# Changing a minibinder against L-serine ammonia-lyase

The target is L-serine ammonia-lyase from Lactobacillales, possibly just one domain of the enzyme.

Target sequence: MTNRYKSVFDIIGPVMVGPSSSHTAGAVAIGRAGNKLFGGVPRKVTVHYYGSFAQTHRGHGTDYAIAAGILGFDTDDLRVPNAPEIAKKRGIDIRFVEEDGPSPIDHPNTAILDMSSGTKKAQISGCSIGGGSIEIRHLVIHDRI

The binder began as a 63-residue miniprotein: QDEGLKVEIDILLRLGDADDFEIELEDDEDDDPDYVDLVLRLYDANGNIVSEEIYEVRREREQ

Modelled complex:
């Protein structure tokens, strides 16, 4: 089964920090992609970690990195380490869940963001592929007519 | 009154962490209301569009 859509965004190559930042810079990028897809900061987010993210997110910066991205911060924003506290003060409910099964998008650094505000809901599934780069592999938007 | 509609997309979108980008759903006035456009834009540091992809995607009714 081939990919259904490929983006030209890959044409400029990685604009990134080194490989050691994949759990931080990549996580921020996933959160930012969620923010862009949702059209702003969701009131409620459940972050589902798979694989390496599920095993390492505690005690590492992955939680605050994803929260920072959800809030719309850039990867080099000085507020990144404080993002979960900032989200809480703003009434943004972000929960982190470790998942035991295989990644639904078949990648060791997978995060799936279930986002909602009232009746608006969206989901983005992404993975950090190293050096701060990410791939978004699945999108769901719930729309009301 | 208010039936849920869903847009679900399998995609391969690779993004770097430094550039600005947009991911949007836009209605196309000329198209069937069962379809929306997924708009992907990448911007350079000066705010110029470097790349734009537009995919027509079907809305599905939720069960």
């Amino acid at each position: 089964m081939t990919n259904r859509y490929k983006s030209v965004f890959d044409i400029i190559g990685p604009v990134m920090v080194g490989p050691s930042s994949s759990h931080t810079a990549g996580a921020v990028a996933i959160g930012r992609a969620g923010n862009k897809l949702f059209g702003g900061v969701p009131r409620k987010v459940t972050v589902h970690y798979y694989g390496s993210f599920a095993q390492t997110h505690r005690g590492h910066g992955t939680d605050y990195a994803i929260a920072a991205g959800i809030l719309g911060f850039d990867t080099d924003d000085l507020r990144v380490p404080n993002a979960p506290e900032i989200a809480k003060k703003r009434g943004i409910d972000i929960r982190f869940v470790e998942e035991d099964g295989p990644s639904p998008i078949d990648h060791p650094n997978t995060a799936i963001l279930d986002m909602s505000s009232g009746t608006k809901k969206a989901q983005i599934s992404g993975c950090s592929i190293g050096g701060g780069s990410i791939e978004i592999r699945h999108l769901v938007i719930h729309d009301r007519i | 009154q208010d039936e849920g509609l869903k847009v679900e997309i399998d995609i391969l979108l690779r993004l770097g962490d430094a550039d600005d980008f947009e991911i949007e759903l836009e209605d196309d006035e000329d198209d069937d209301p069962d379809y929306v456009d997924l708009v992907l834009r990448l911007y350079d540091a000066n705010g110029n569009i470097v790349s734009e992809e537009i995919y027509e995607v079907r809305r599905e009714r939720e069960q």

The site centered on a target strand running from about I134 to D143, beside a helix carrying A33, K36 and L37. The binder's first strand paired with that strand through backbone hydrogen bonds. Each trial changed the best design so far, called the baseline. All structures and binding outcomes here were computed, not measured.

## Trial 1

I9M + L15M left predicted affinity about the same. Although the pose shifted, both methionines kept the strand pairing, with M9 packing on target L139 and M15 on target I134. A flexible hydrophobic side chain apparently substituted adequately at each position. The starting design remained the baseline.

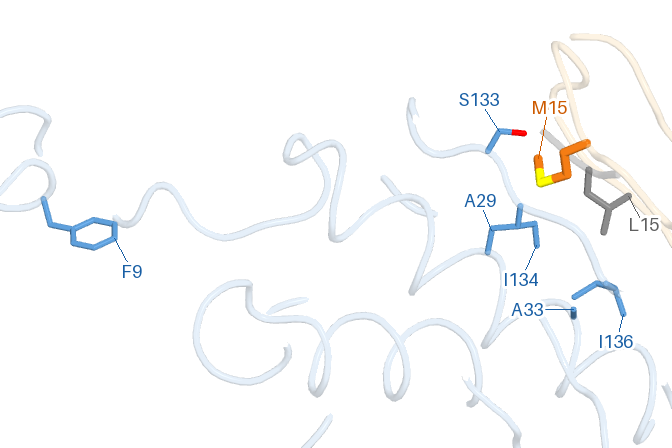
L15M near target I134 and I136, with the old side chain gray, the new one orange and target residues blue. In every panel, a dashed line is a polar contact in that particular model; some don't hold up in repeat predictions, and the text doesn't count them.

## Trial 2

I11Y + E53K scored below the baseline. Binder I11 had packed against target I136, R137 and L139; in a shifted pose, tyrosine retained only the backbone bond to R137. Its ring may have fitted this patch poorly. Binder position 53 had hardly reached the target to begin with.

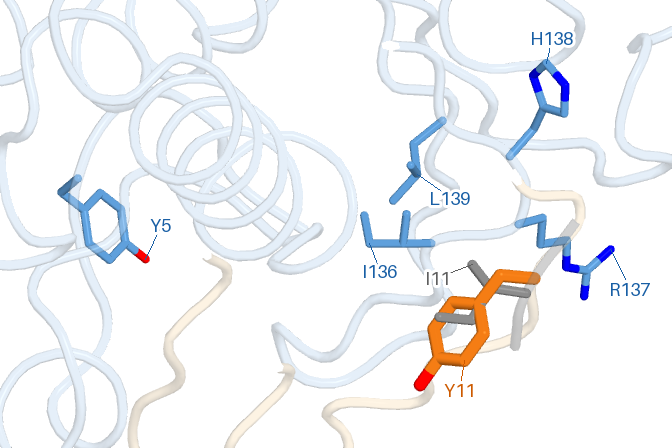
I11Y with target I136, R137 and L139.

## Trial 3

L5E + L15V + D28A was predicted to be very harmful, and no reliable pose emerged. Binder L5 had rested on target I145 and L15 on target I134, whereas D28 had no lasting contact. Lost hydrophobic packing was a plausible cause, but could not be checked without a pose.

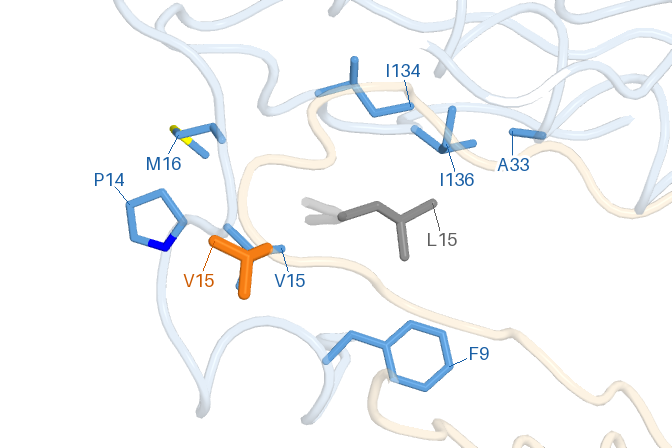
L15V, with the variant laid onto the earlier pose, near target I134 and I136.

## Trial 4

With R14W + D17F + V50W, predicted affinity was lower. Binder R14 had formed salt bridges with target D10 and E135. Tryptophan packed on target I129 and S133 but could not replace that charge pairing. Binder F17 lost the aspartate's contacts with target M16, T75 and G132, while position 50 stayed off the interface.

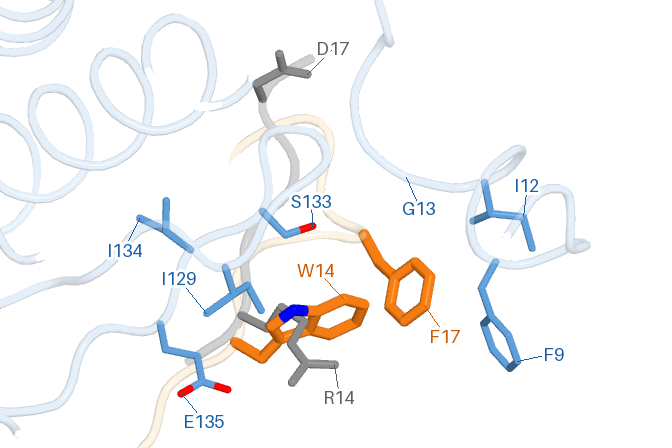
R14W + D17F near target F9, I129, S133 and E135.

## Trial 5

L5E + I11V + L12S + S51V was predicted to be harmless, scoring about level, and the baseline stayed. Binder V11 preserved the isoleucine's contacts. E5 traded packing on target I145 for a salt bridge to R144, and S12 hydrogen-bonded to target E135. Binder V51 lost touch with target V8 and F9. Since L5E was tolerated here, it seemed unlikely to explain trial 3 alone.

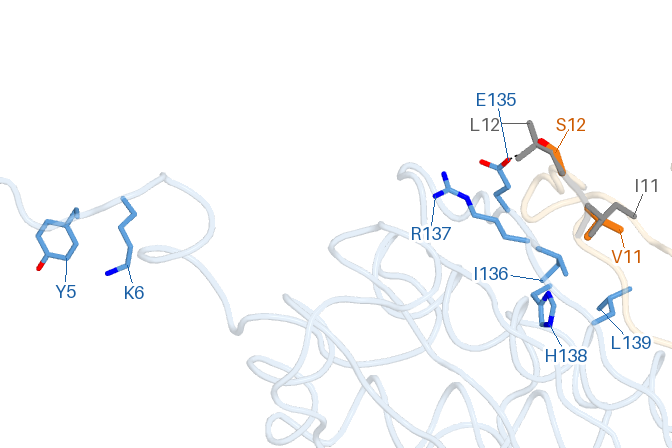
I11V + L12S beside target E135, I136, R137 and L139.

## Trial 6

E3Q + I11V + F21L scored above the baseline and replaced it. Binder V11 again packed on target I136, R137 and L139. L21 touched only A33 of the target helix, where phenylalanine had also reached R32 and K36, and Q3 made no lasting contact. The pose shifted, and binder G16 gained a backbone hydrogen bond to target S133. These contacts did not clearly explain the gain.

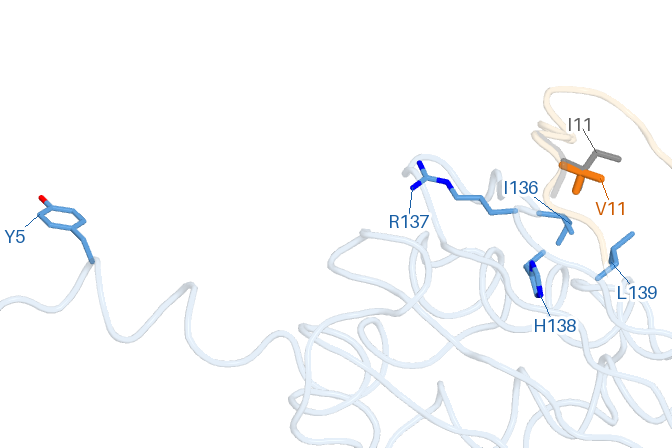
I11V against target I136, R137 and L139.

## Trial 7

V7A + L12V + G16V + L40F was expected to be a much weaker binder. Binder A7 kept the backbone pairing with target I141, but V12 loosened its contact with target E135 and V16 lost the bond to target S133. Glycine allows loop conformations that valine resists, which may have mattered. New packing of binder F40 on target L139 was not enough to compensate.

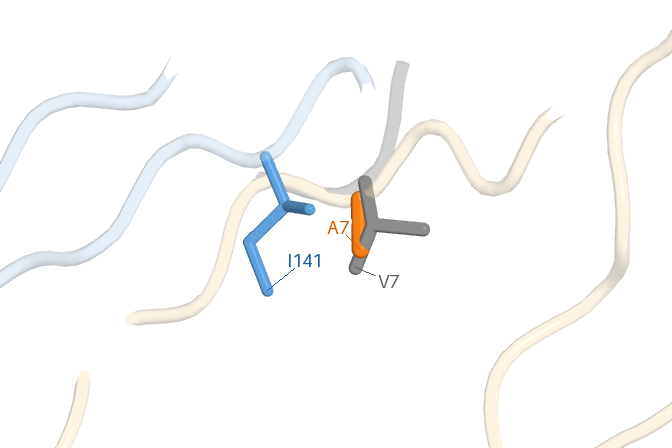
V7A beside target I141.

## Trial 8

L5Y + L13F raised predicted affinity and became the baseline. Both leucines had been contributing only backbone bonds, to target D143 and I136 respectively. The aromatic replacements kept these and added packing, Y5 on target I145 and F13 on target I136, probably by reaching hydrophobic surface the leucines missed. Binder D17 also gained a backbone bond to target G132.

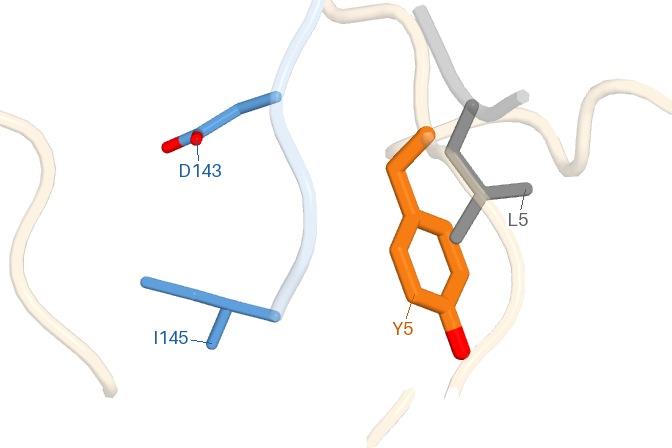
L5Y with target D143 and I145.

## Trial 9

R14Y + L15F + L38G was predicted to destabilize the complex greatly. Binder Y14 reduced the salt bridge with target E135 to a hydrogen bond. F15 reached target R32 and A33 but left I136, and G38 gave up packing on target L139. Binder E8 and I9 also lost their bonds to target H138, suggesting strain farther along the strand.

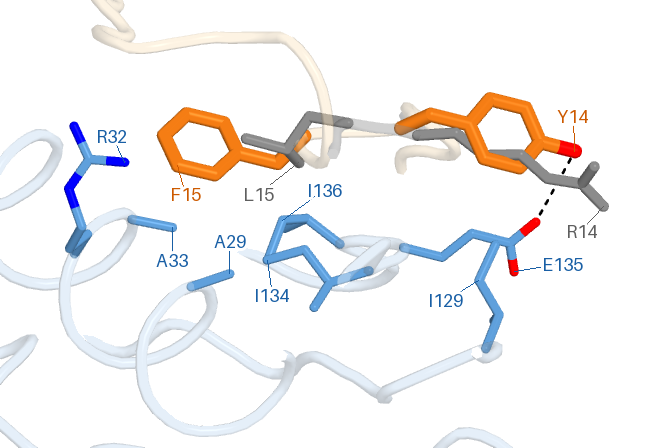
R14Y + L15F near target R32, A33, I134 and E135.

## Trial 10

D10E + L12R + L25R + E62M scored far below the baseline and yielded no trustworthy pose. Binder D10 and E62 had hydrogen-bonded to target H138 and H142, while L12 and L25 had packed on target E135 and I141. Placing a charge against I141 may have been costly, though no single change could be blamed.

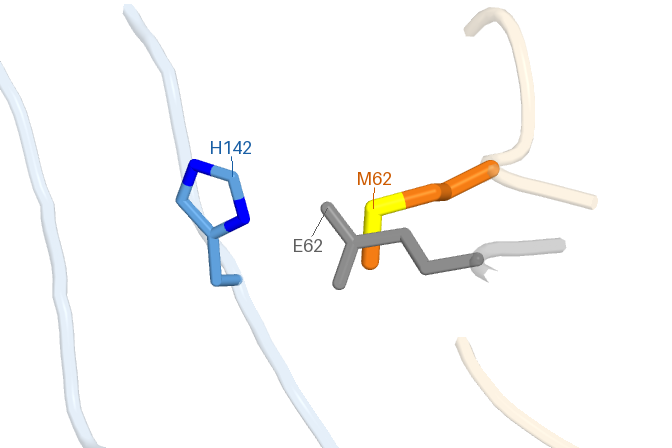
E62M, with the variant laid onto the earlier pose, beside target H142.

## Trial 11

Predicted affinity was lower for F13G + R14K + L40Y. Binder G13 kept its backbone bond to target I136 but had no side chain to pack there. K14, though still positive, lost the salt bridge to target E135 and the contact with I129, hinting that arginine's reach and shape mattered. Binder Y40 only grazed target I136.

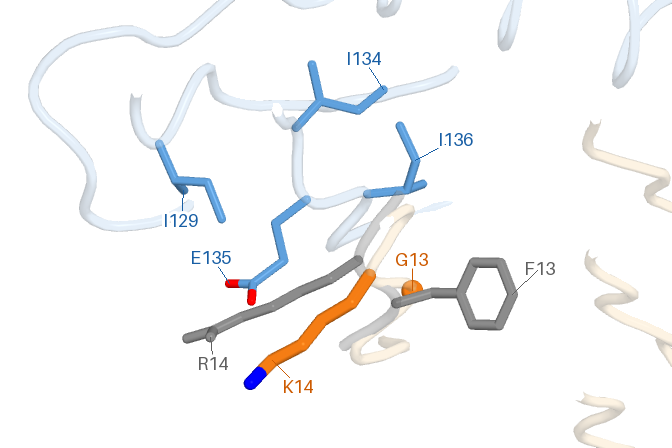
F13G + R14K with target I129, E135 and I136.

## Trial 12

V7F + V11D + L25F was predicted to be severely harmful, leaving no dependable pose. Binder V11 had packed on target I136 and R137, and V7 and L25 had met target I141. Aspartate is costly to bury against hydrophobic surface, and the phenylalanines may have crowded I141; either could have contributed.

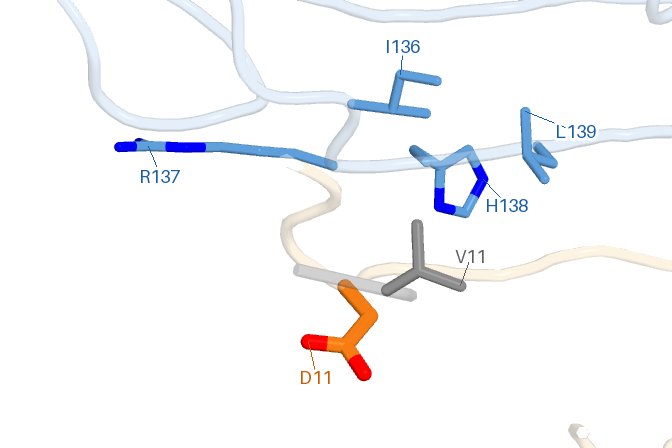
V11D, with the variant laid onto the earlier pose, near target I136, R137 and L139.

## Trial 13

E8Y + L15K gave much lower predicted affinity, and its placement on the target was uncertain. Binder E8 had hydrogen-bonded to target H138 and packed on V140, while L15 had lain against target I134 and I136. Lysine would bring a charge to those isoleucines, a likely mismatch.

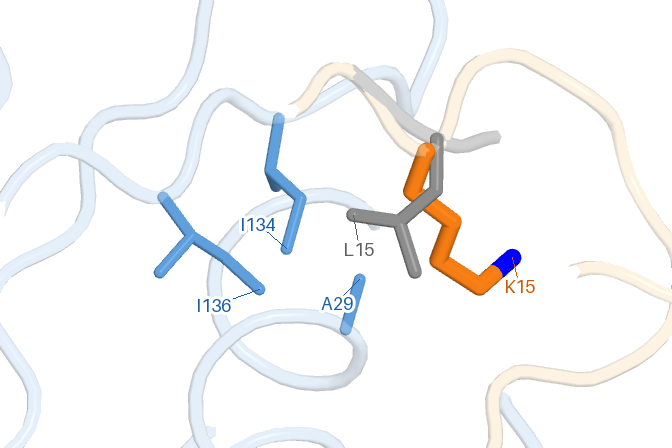
L15K near target A29, I134 and I136.

## Trial 14

D10T + L15Q + D27W was expected to be a weaker binder. Binder T10 preserved the hydrogen bond to target H138, and W27, like the aspartate, made no lasting contact. Q15 held on to target I134 but lost I136, consistent with a polar amide suiting this patch less well than leucine.

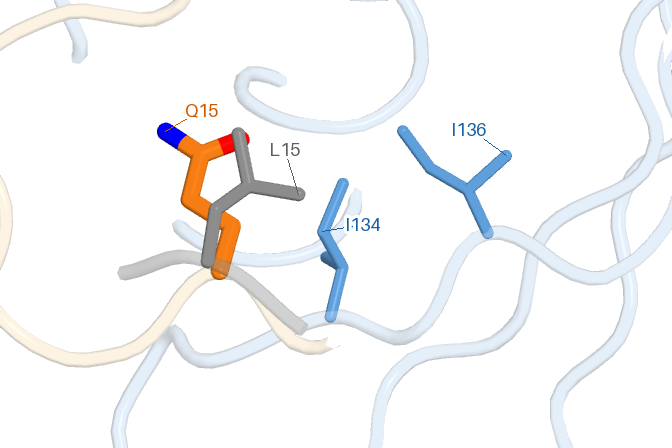
L15Q with target I134 and I136.

## Trial 15

Y5M + G16K + D17L scored below the baseline. Binder M5 kept its backbone bond to target D143 but lost the ring's packing on I145. K16 only brushed target G132 and S133, as glycine had. Binder L17 added packing on target V28, A29 and T75, so new hydrophobic contact did not guarantee a better design.

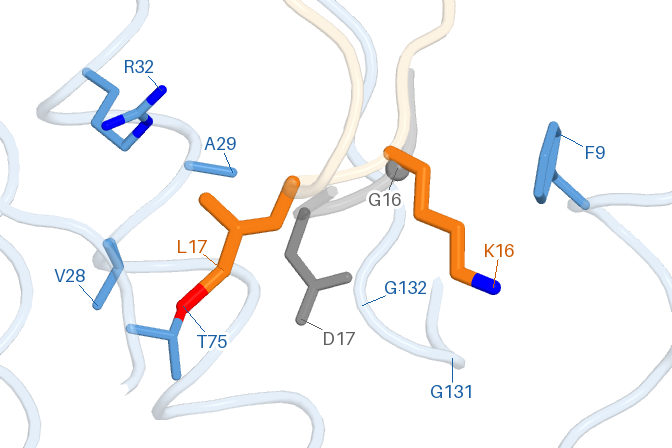
G16K + D17L near target V28, A29, T75 and G132.

## Trial 16

V11A + D17N was predicted to destabilize the complex strongly. Binder A11 kept the backbone bond to target R137 but no longer packed on it or on I136, presumably being too short. The pose shifted, and binder N17 lost the backbone bond to target G132. The effects of these changes could not be separated.

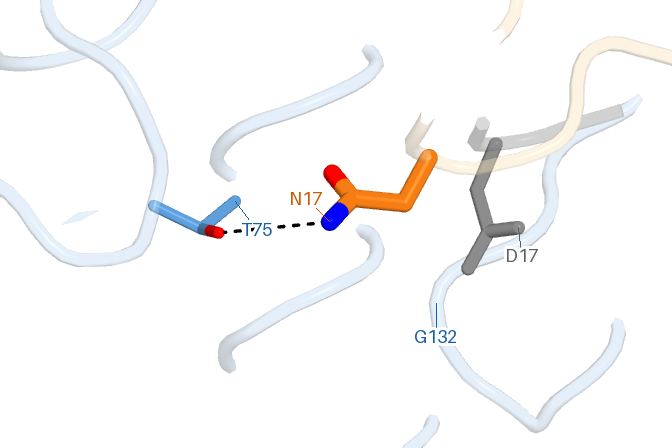
D17N, with the old binder laid onto the new pose, near target T75 and G132.

## Trial 17

For K6I + V7A + E8M + E62Y, predicted affinity was far lower. Binder I6 lost contact with target V140, and M8 and Y62 lost the hydrogen bonds to target H138 and H142. A7 retained its backbone pairing with target I141. Replacing polar partners of the histidines with largely hydrophobic ones probably contributed.

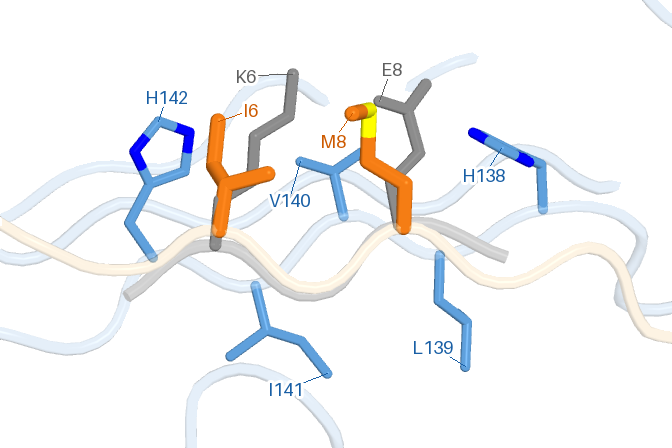
K6I + E8M along target H138, V140 and H142.

## Trial 18

G4K + I9A + L12T + D27F was predicted to be helpful and was kept. Where glycine had scarcely made contact, binder K4 hydrogen-bonded to the backbone of target T119 and packed on D143. F27 brought a previously idle position onto target I141 and I145. A9 kept its backbone bonds to target H138 and L139, T12 still packed on target E135, and binder L40 settled onto L139. The new contacts plausibly explained the gain, though no change was isolated.

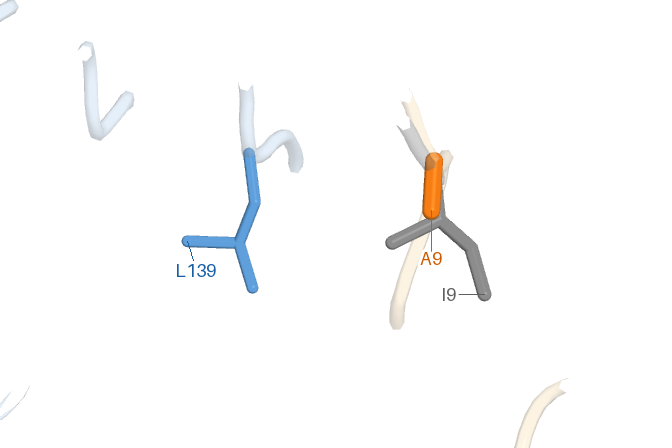
I9A beside target L139.

## The final design

The best design came from trial 18 and combined the changes of trials 6, 8 and 18. It had a confidently modelled interface and much higher predicted affinity than the start.

Final sequence: QDQKYKVEADVTFRLGDADDLEIELEFDEDDDPDYVDLVLRLYDANGNIVSEEIYEVRREREQ

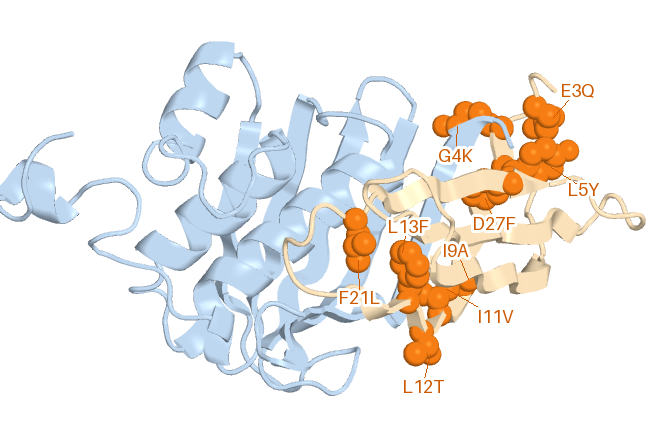
The final complex, with the target pale blue, the binder pale orange and side chains differing from the start as orange spheres.

## What this target wants

The predictions favored a binder strand paired along target I134 to D143, with backbone bonds from binder positions 5, 7, 9, 11, 13 and 15. Its side chains did best when hydrophobic and suitably sized: valine or isoleucine at 11, phenylalanine at 13 against target I136, and leucine or methionine at 15 against target I134. Tyrosine at 5 and valine at 7 belonged to the best design, while 9 tolerated several sizes. On the binder's second strand, L25 and F27 covered target I141, with F27 also reaching I145.

Polar contacts complemented this packing in the favored design: binder R14 with target E135, E8 and D10 with target H138, E62 with target H142, and K4 with the backbone of target T119.

The predictions disfavored designs that put charge at binder positions 11, 15 or 25, alanine or tyrosine at 11, or alanine or phenylalanine at 7. Replacing binder R14, E8, G16, D17 or E62 also always accompanied lower predicted affinity. Because every trial combined changes, these preferences remain inferences.